The surface that the binder comes to cover is a patch of β-strands and neighbouring loops on a PEP-CTERM sorting domain-containing protein from Burkholderiales. The strands carry several charged and polar side chains, while the loops are richer in aromatic residues and leucines. The binder is a helical minibinder of 65 residues.

Target sequence: MKKTIIASLALCGLAATPAFAANFIGSTGGTSIVTDYSGSGLISFDLDLNDTTPVTLSYQLTAADLLSGLDFNAVLRNLTGAGLHQFSFGLGSASFQSLGTVTRSFDTAYTLSSGQGGQRAWISFGSPEYLDVAIGNPLGNAGAQNWVIATNGLNAGDVLTITASVPEPESCVLALLGLAAVGAWARRRPA

Starting binder sequence: GISLEEFIKEAKKKAEKFDDDEMEKFEKEFEELLKEMDDDELEKYKAYLKYIRAYFERKKRAKKQ

Predicted structure:
């Protein structure tokens, strides 16, 4: 009786608590569509980018996600109709431990950078990206490497947010800063 | 004819809905187009075909679950 009860409870525990994958809670922002593919120790999603409104995804972490660094990959599909010059991921309460590969569907030129103590990463495209981008290894390519989110300081049950955004290109940022400066100068004039 | 860029755009939309036979037919048609391409761009389009196949397999795995 004791051995049978223990075995049954262990099987019930395995069946009742599949605590092996981050739980996708939902996403907010614009008209873009998120499809979750996350698994044990992995956050993975497709982002169908229909507009440039930032998209924030929320994941509730499990104990299995915290055994080591949390793998991260995604497929970004550009459905906006315009070329992307940059793309960014921001983490709400975590940092990237490492940035993995980026694979462009057509062109190859890009650079990666990070900031804010590793909480934010940028992909700068060497030519405008009109198609799709694989972040890490969502597709099983032998040469691709997942990004890794550091899990130190996180607990099971914590909600991790990931904000995907289209920052303005550097030249557009300079132009907008110039327009803001001109606009601020013009506003000093009495109306 | 349509331009190659337009062909890729349409293939991207249709590939989401392909079954196995349609994906094979698409791959054969795309490979025939590759034979007509300049060497300069051939590797880019081969890489794109690999991407489309991999994305199809990713979507197929999701549907099985």
């Amino acid at each position: 009786m004791k051995k049978t009860i223990i075995a049954s409870l262990a099987l019930c525990g395995l069946a009742a608590t599949p605590a092996f994958a981050a739980n996708f809670i939902g996403s907010t922002g614009g008209t873009s569509i998120v499809t979750d593919y996350s698994g044990s120790g992995l956050i993975s999603f497709d982002l169908d980018l229909n507009d440039t409104t930032p998209v924030t995804l929320s994941y509730q972490l499990t104990a299995a996600d915290l055994l080591s660094g949390l793998d991260f990959n995604a497929v970004l599909r550009n459905l906006t109709g315009a070329g992307l010059h940059q793309f960014s991921f921001g983490l709400g309460s975590a940092s990237f431990q490492s940035l993995g590969t980026v694979t462009r569907s057509f062109d190859t030129a890009y650079t990666l950078s990070s900031g804010q103590g590793g909480q934010r990463a940028w992909i700068s495209f060497g030519s405008p990206e009109y198609l799709d981008v694989a972040i890490g290894n969502p597709l099983g390519n032998a040469g691709a490497q997942n990004w890794v989110i550091a899990t130190n300081g996180l607990n099971a049950g914590d909600v991790l947010t990931i904000t995907a955004s289209v920052p303005e290109p550097e030249s557009c940022v300079l132009a907008l800063l110039g327009l803001a400066a001109v606009g601020a100068w013009a506003r000093r004039r009495p109306a | 004819g349509i331009s190659l860029e337009e062909f890729i755009k349409e293939a991207k939309k249709k590939a989401e809905k392909f079954d196995d036979d349609e994906m094979e037919k698409f791959e054969k048609e795309f490979e025939e187009l590759l034979k007509e391409m300049d060497d300069d761009e051939l590797e880019k389009y081969k890489a794109y075909l690999k991407y489309i196949r991999a994305y199809f397999e990713r979507k197929k795995r999701a549907k099985k679950q």

Every structure and every verdict on binding here comes from computation, not measurement. Each mutant is made from the incumbent, the best binder so far, and is compared with it.

Mutant Ile8→Arg, modelled against the target, shows a loss in predicted affinity. The mutation puts a positive charge in place of a hydrophobic side chain on the binder's first helix. Neither the starting design nor the mutant can be placed reliably on the target, so no contacts explain the loss. The starting design remains the incumbent.

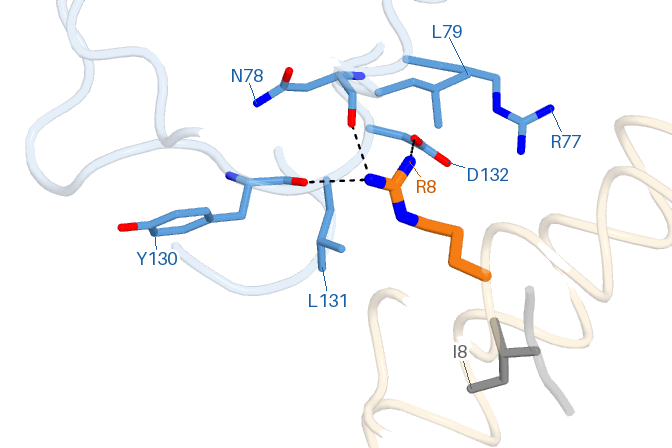
Ile8→Arg, with the old binder overlaid on the new pose, showing the old side chain in gray, the new one in orange, and target residues including Arg77, Tyr130, Leu131 and Asp132 in blue. The close-ups each come from a single predicted structure, whose polar contacts are dashed; the text follows the consensus of the predictions, so the two can differ.

Given Tyr55→Met, the model expects binding that is essentially unaltered. This position lies on the binder's third helix. The docking is uncertain with either side chain, so the tie says little about what the position needs, and Tyr55 stays.

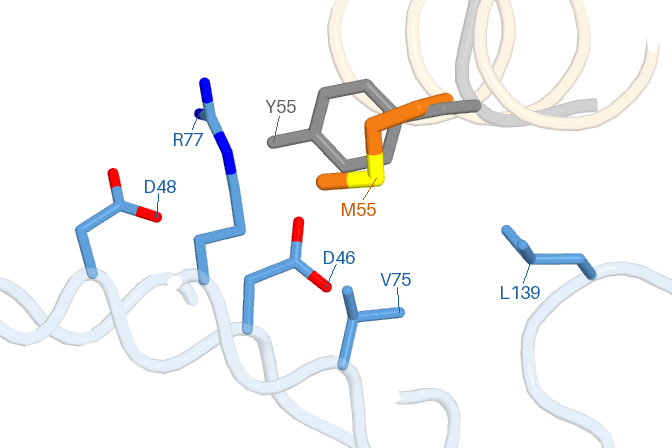
Tyr55→Met beside target residues Asp46, Asp48, Val75, Arg77 and Leu139.

Consider Ile8→Met, which is predicted to improve binding greatly. The binder now takes up a well-defined position, with Met8 resting against target Phe106. Methionine is hydrophobic like isoleucine but unbranched and more flexible, so it may fit against the aromatic ring more easily, and without the charge that arginine brings. This mutant becomes the incumbent.

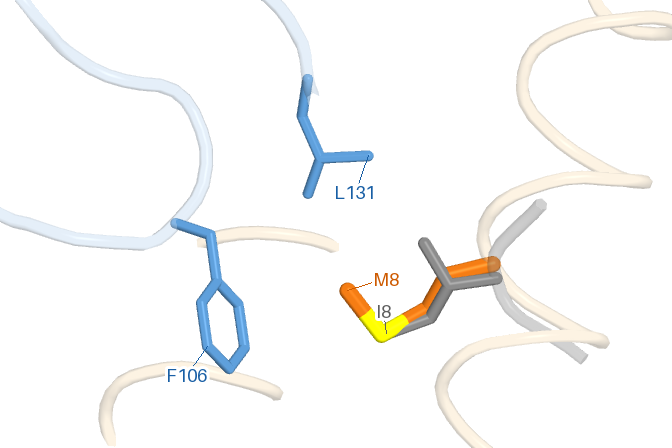
Ile8→Met with target residues Phe106 and Leu131.

Once Tyr48→Ala is introduced, the computed interaction between binder and target weakens sharply. In the incumbent, Tyr48 on the third helix lies against target Ser105 and Leu131. With alanine, no dependable arrangement of the complex emerges. A methyl group probably cannot fill the space that the ring occupies between these loop residues, and the mutation is dropped.

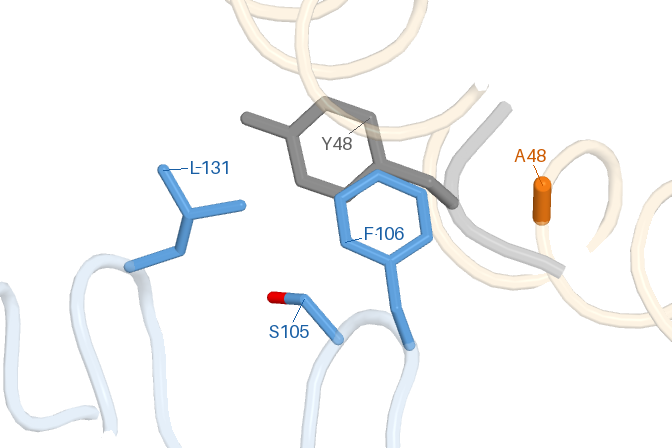
Tyr48→Ala with target residues Ser105, Phe106 and Leu131.

Together, Met23→Phe, Tyr55→Arg and Ala62→Glu likely disfavor complex formation, by a wide predicted margin. Met23, on the binder's second helix, has no consistent contact with the target. On the third helix, Tyr55 hydrogen-bonds to target Asp46 and Arg77 and lies against them and Val75, while binder Ala62 touches target Tyr37. The mutant has no clear docking. Extra bulk at position 23, lost ring packing at 55 or a new charge at 62 could each contribute, and this mutant cannot separate them. The incumbent stands.

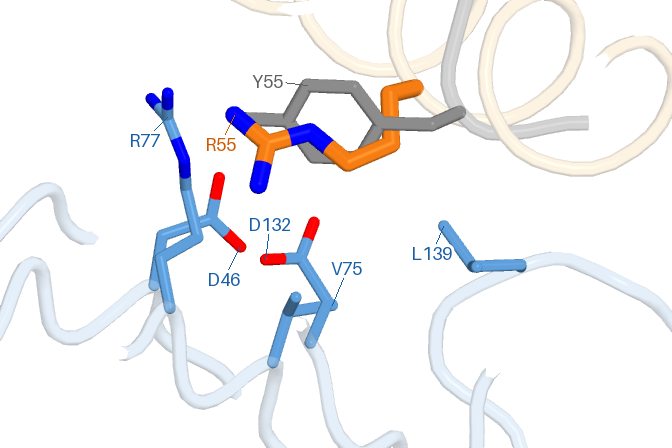
Tyr55→Arg among target residues Asp46, Val75, Arg77, Asp132 and Leu139.

Tyr48→Gln leaves the binder's predicted hold on the target much looser than the incumbent's. The packing against target Ser105 and Leu131 again gives way to an uncertain complex. Glutamine is longer than alanine and can form hydrogen bonds, yet it also fails to stand in for tyrosine. This suggests that the site favors a broad aromatic face, and binder Tyr48 is retained.

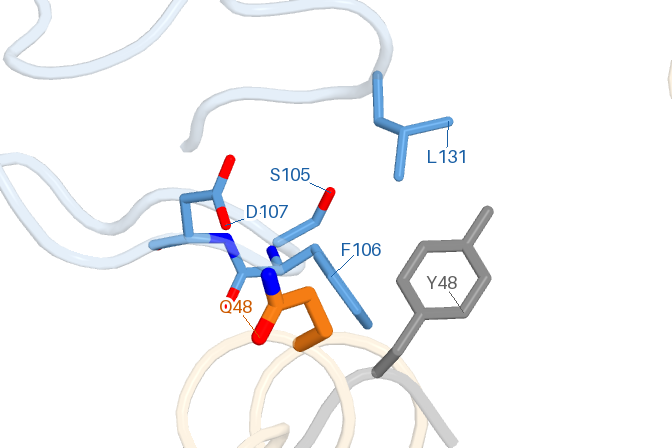
Tyr48→Gln, overlaid on the earlier design's pose, with target residues Ser105, Phe106, Asp107 and Leu131.

Mutant Glu5→Phe, assessed against the target, shows a gain in predicted affinity. Glu5, near the start of the binder's first helix, makes no lasting contact, whereas phenylalanine settles against target Tyr130 and Leu131. The ring plausibly extends the hydrophobic patch already formed by binder Met8 and Tyr48. Phe5 joins Met8 in the new incumbent.

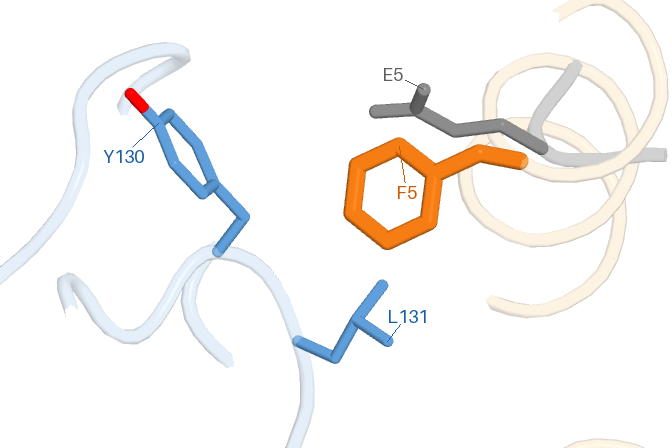
Glu5→Phe with target residues Tyr130 and Leu131.

Given Tyr51→Phe, the model expects binding that is greatly diminished. Tyr51, on the binder's third helix, sits against target Ser105, Asp132 and Leu139 and hydrogen-bonds to that aspartate. Phenylalanine keeps this packing and adds target Val75, Val133 and Ala134, but it lacks the hydroxyl for the hydrogen bond.

The effects spread. Binder Tyr48 gains a backbone-to-backbone hydrogen bond with target Ser105, while binder Glu16 loses its salt bridge to target Arg77 and binder Lys59 its hydrogen bond to target Tyr37. The hydroxyl may both satisfy the aspartate and help seat the binder, a role that extra packing does not seem to replace. Tyr51 stays in the incumbent.

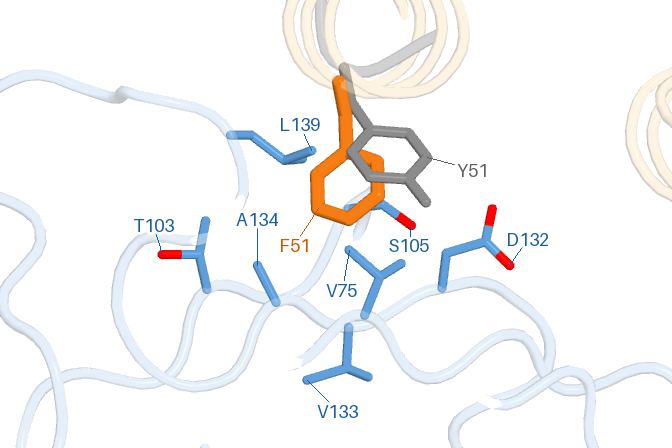
Tyr51→Phe among target residues including Val75, Ser105, Asp132 and Leu139.

Consider Tyr55→Arg on its own, which leaves predicted binding about where it is. In the present incumbent, the tyrosine lies against target Val75 and Arg77 and hydrogen-bonds to the latter. Arginine forms salt bridges with target Asp46 and Asp48, but it also presses against target Arg77, bringing positive charges together. Elsewhere, binder Tyr51 picks up target Val75, and binder Lys59 loses its hydrogen bond to target Tyr37. Gains and costs appear to cancel, and the mutation is not adopted here. The tie also suggests that Arg55 alone does not explain the earlier triple mutant's loss, although that binder lacks Phe5.

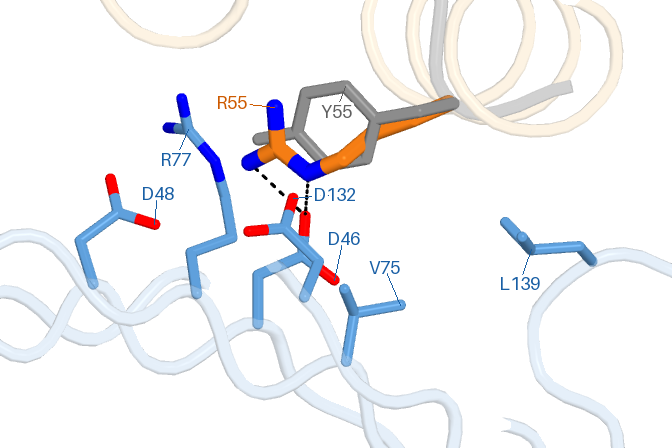
Tyr55→Arg with target residues including Asp46, Asp48, Val75 and Arg77.

Once Tyr45→Lys, Tyr48→His and Arg58→Tyr are introduced, the modelled interaction weakens severely. All three sit on the binder's third helix. In the incumbent, Tyr45 leans on target Phe106, and binder Tyr48 covers target Ser105, Phe106 and Leu131. Binder Arg58 lies along target Tyr37, Val75 and Leu139, forms a salt bridge with target Asp46, and hydrogen-bonds to target Ser44 and the backbone of Pro138. The mutant cannot be placed with any certainty. The result agrees with the earlier losses at position 48, but no single mutation can take the blame, and all three are discarded.

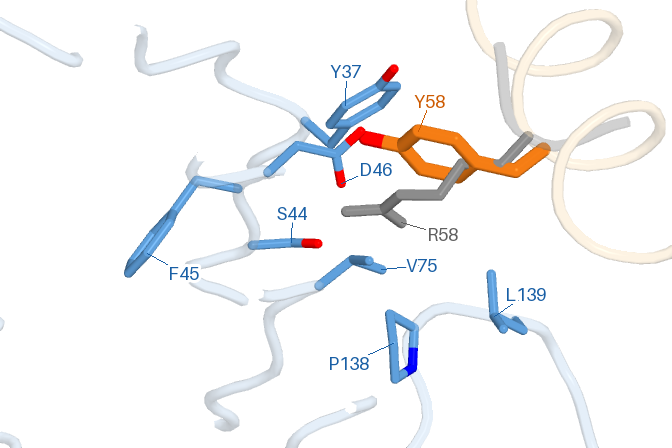
Arg58→Tyr, overlaid on the earlier design's pose, with target residues including Tyr37, Ser44, Asp46 and Pro138.

The combination of Tyr45→Trp, Ala54→Ile and Arg58→Met is predicted to disfavor complex formation strongly. Binder Tyr45 already touches target Phe106, and binder Ala54, also on the third helix, touches target Leu139, so larger side chains might crowd those spots. Methionine at 58 could mimic the aliphatic stem of arginine, but not its salt bridge or hydrogen bonds. With three changes and no trustworthy complex to inspect, these remain possibilities. The incumbent is unchanged.

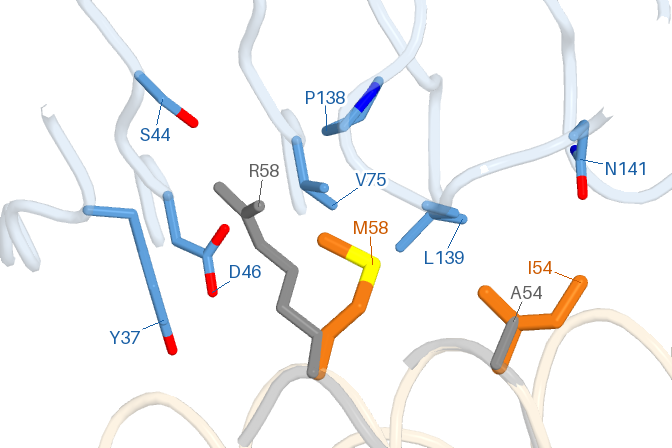
Arg58→Met and Ala54→Ile, overlaid on the earlier design's pose, with target residues including Tyr37, Asp46, Val75 and Leu139.

Arg58→Gln leaves the binder's computed hold on the target far looser. This mutant isolates position 58, and the one change is enough to lose a defined binding mode. Glutamine is polar, but it is shorter than arginine and neutral. It cannot form the salt bridge to target Asp46 and may not reach target Ser44 and Pro138. A need for both length and positive charge would also fit the mutants carrying tyrosine or methionine here. Binder Arg58 is kept.

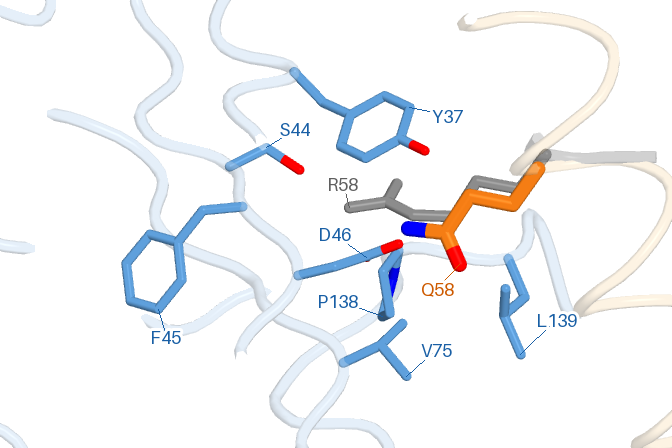
Arg58→Gln, overlaid on the earlier design's pose, with target residues including Tyr37, Ser44, Asp46 and Pro138.

The mutant carrying Phe5→Tyr, Lys12→Arg and Tyr55→Arg shows a gain in modelled affinity. Binder Tyr5 keeps the ring's contacts with target Tyr130 and Leu131, reaches target Phe106, and adds a hydrogen bond to target Asp107.

Further along the first helix, Arg12 preserves much of what lysine does: the salt bridge to target Asp132, the packing against target Leu131, and hydrogen bonds to the target backbone at Asn78 and Leu131. It gives up packing against target Asp132, a hydrogen bond to the backbone of target Tyr130, and a bond from its own backbone to target Arg77, whose like charge is now close by.

Binder Arg55 trades the tyrosine's contact with target Val75 and hydrogen bond to target Arg77 for a salt bridge to target Asp46, while still lying against that positively charged arginine. Binder Met8 gains contact with target Leu131, and binder Lys59 loses its bond to target Tyr37. Since Tyr55→Arg alone is about neutral, the new contacts of Tyr5 are a tempting explanation, but the gain can only be assigned to the set. All three mutations enter the incumbent.

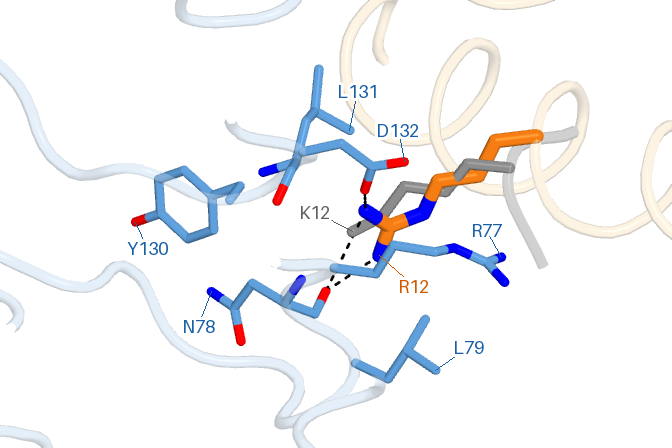
Lys12→Arg with target residues Arg77, Asn78, Leu79, Tyr130, Leu131 and Asp132.

Given Lys9→Met, Arg12→Ile and Arg55→Asn, the model expects binding that is much diminished. Lys9, on the binder's first helix, only grazes target Gly81, Tyr130 and Leu131. Isoleucine at 12 cannot reproduce the salt bridge to target Asp132 or the side-chain hydrogen bonds to the target backbone, and asparagine at 55 has no charge to pair with target Asp46. No convincing complex is found. Losing these polar links is a plausible cause, though the mutations are not tested separately, and none is carried forward.

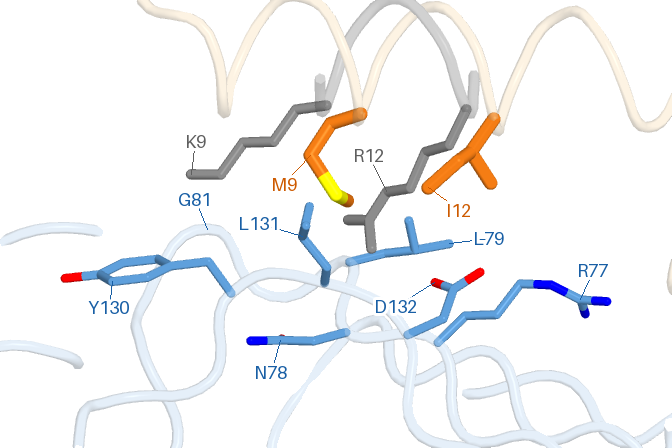
Arg12→Ile and Lys9→Met with target residues including Asn78, Gly81, Tyr130, Leu131 and Asp132.

Consider Lys9→Ala, which in the prediction leaves binding more or less alone. The lysine skims target Gly81, Tyr130 and Leu131, and alanine just brushes the last of these. The position appears to sit at the rim of the interface, which hints that losing this lysine is not what hurts the preceding mutant. The incumbent keeps Lys9.

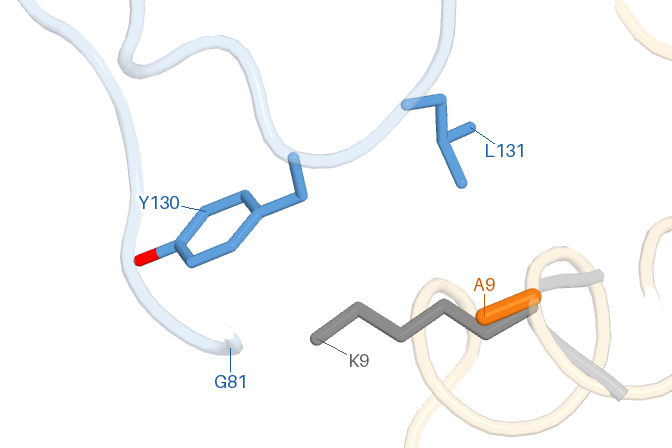
Lys9→Ala with target residues Gly81, Tyr130 and Leu131.

The best design overall differs from the start by Glu5→Tyr (by way of phenylalanine), Ile8→Met, Lys12→Arg and Tyr55→Arg. It is predicted to bind far better than the starting design, and its interface is modelled with confidence.

Final binder sequence: GISLYEFMKEARKKAEKFDDDEMEKFEKEFEELLKEMDDDELEKYKAYLKYIRARFERKKRAKKQ

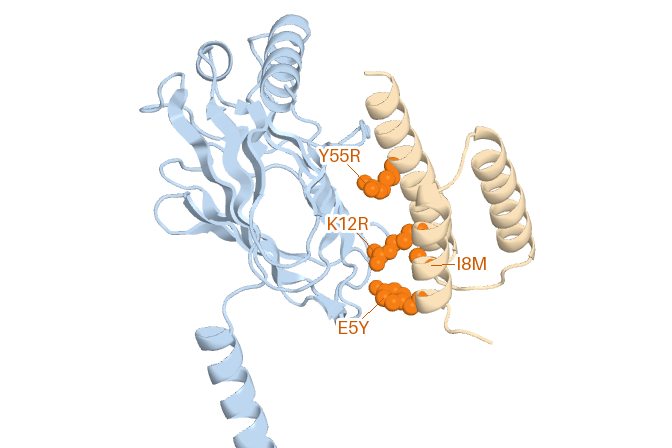
The whole final complex, with the target in pale blue, the binder in pale orange, and the side chains that differ from the start as orange spheres.

The predictions favor a binder whose first and third helices cover the target's hydrophobic loop residues Phe106, Tyr130 and Leu131. On the binder, that means methionine at 8, an aromatic ring at 5 and tyrosine at 48, supported by Lys44 and Tyr45. They also favor well-placed partners for the target's aspartates: tyrosine at 51, with its hydroxyl, for target Asp132, and arginine at 58 for target Asp46 and its neighbours. A long, positive side chain at 12 also pairs with target Asp132, and binder Glu16 pairs with target Arg77, although neither position is tested alone. Binder position 55 accepts tyrosine or arginine, and position 9 lysine or alanine.

The predictions argue against arginine at 8, trading the ring at 48 for a small or polar side chain, removing the hydroxyl at 51, and replacing the arginine at 58. Bulk at 54, an acid at 62 and a hydrophobic residue at 12 are suspect only as parts of unfavorable combinations. Overall, the modelled target rewards added hydrophobic contact on its loops, provided that the polar links to its aspartates stay intact.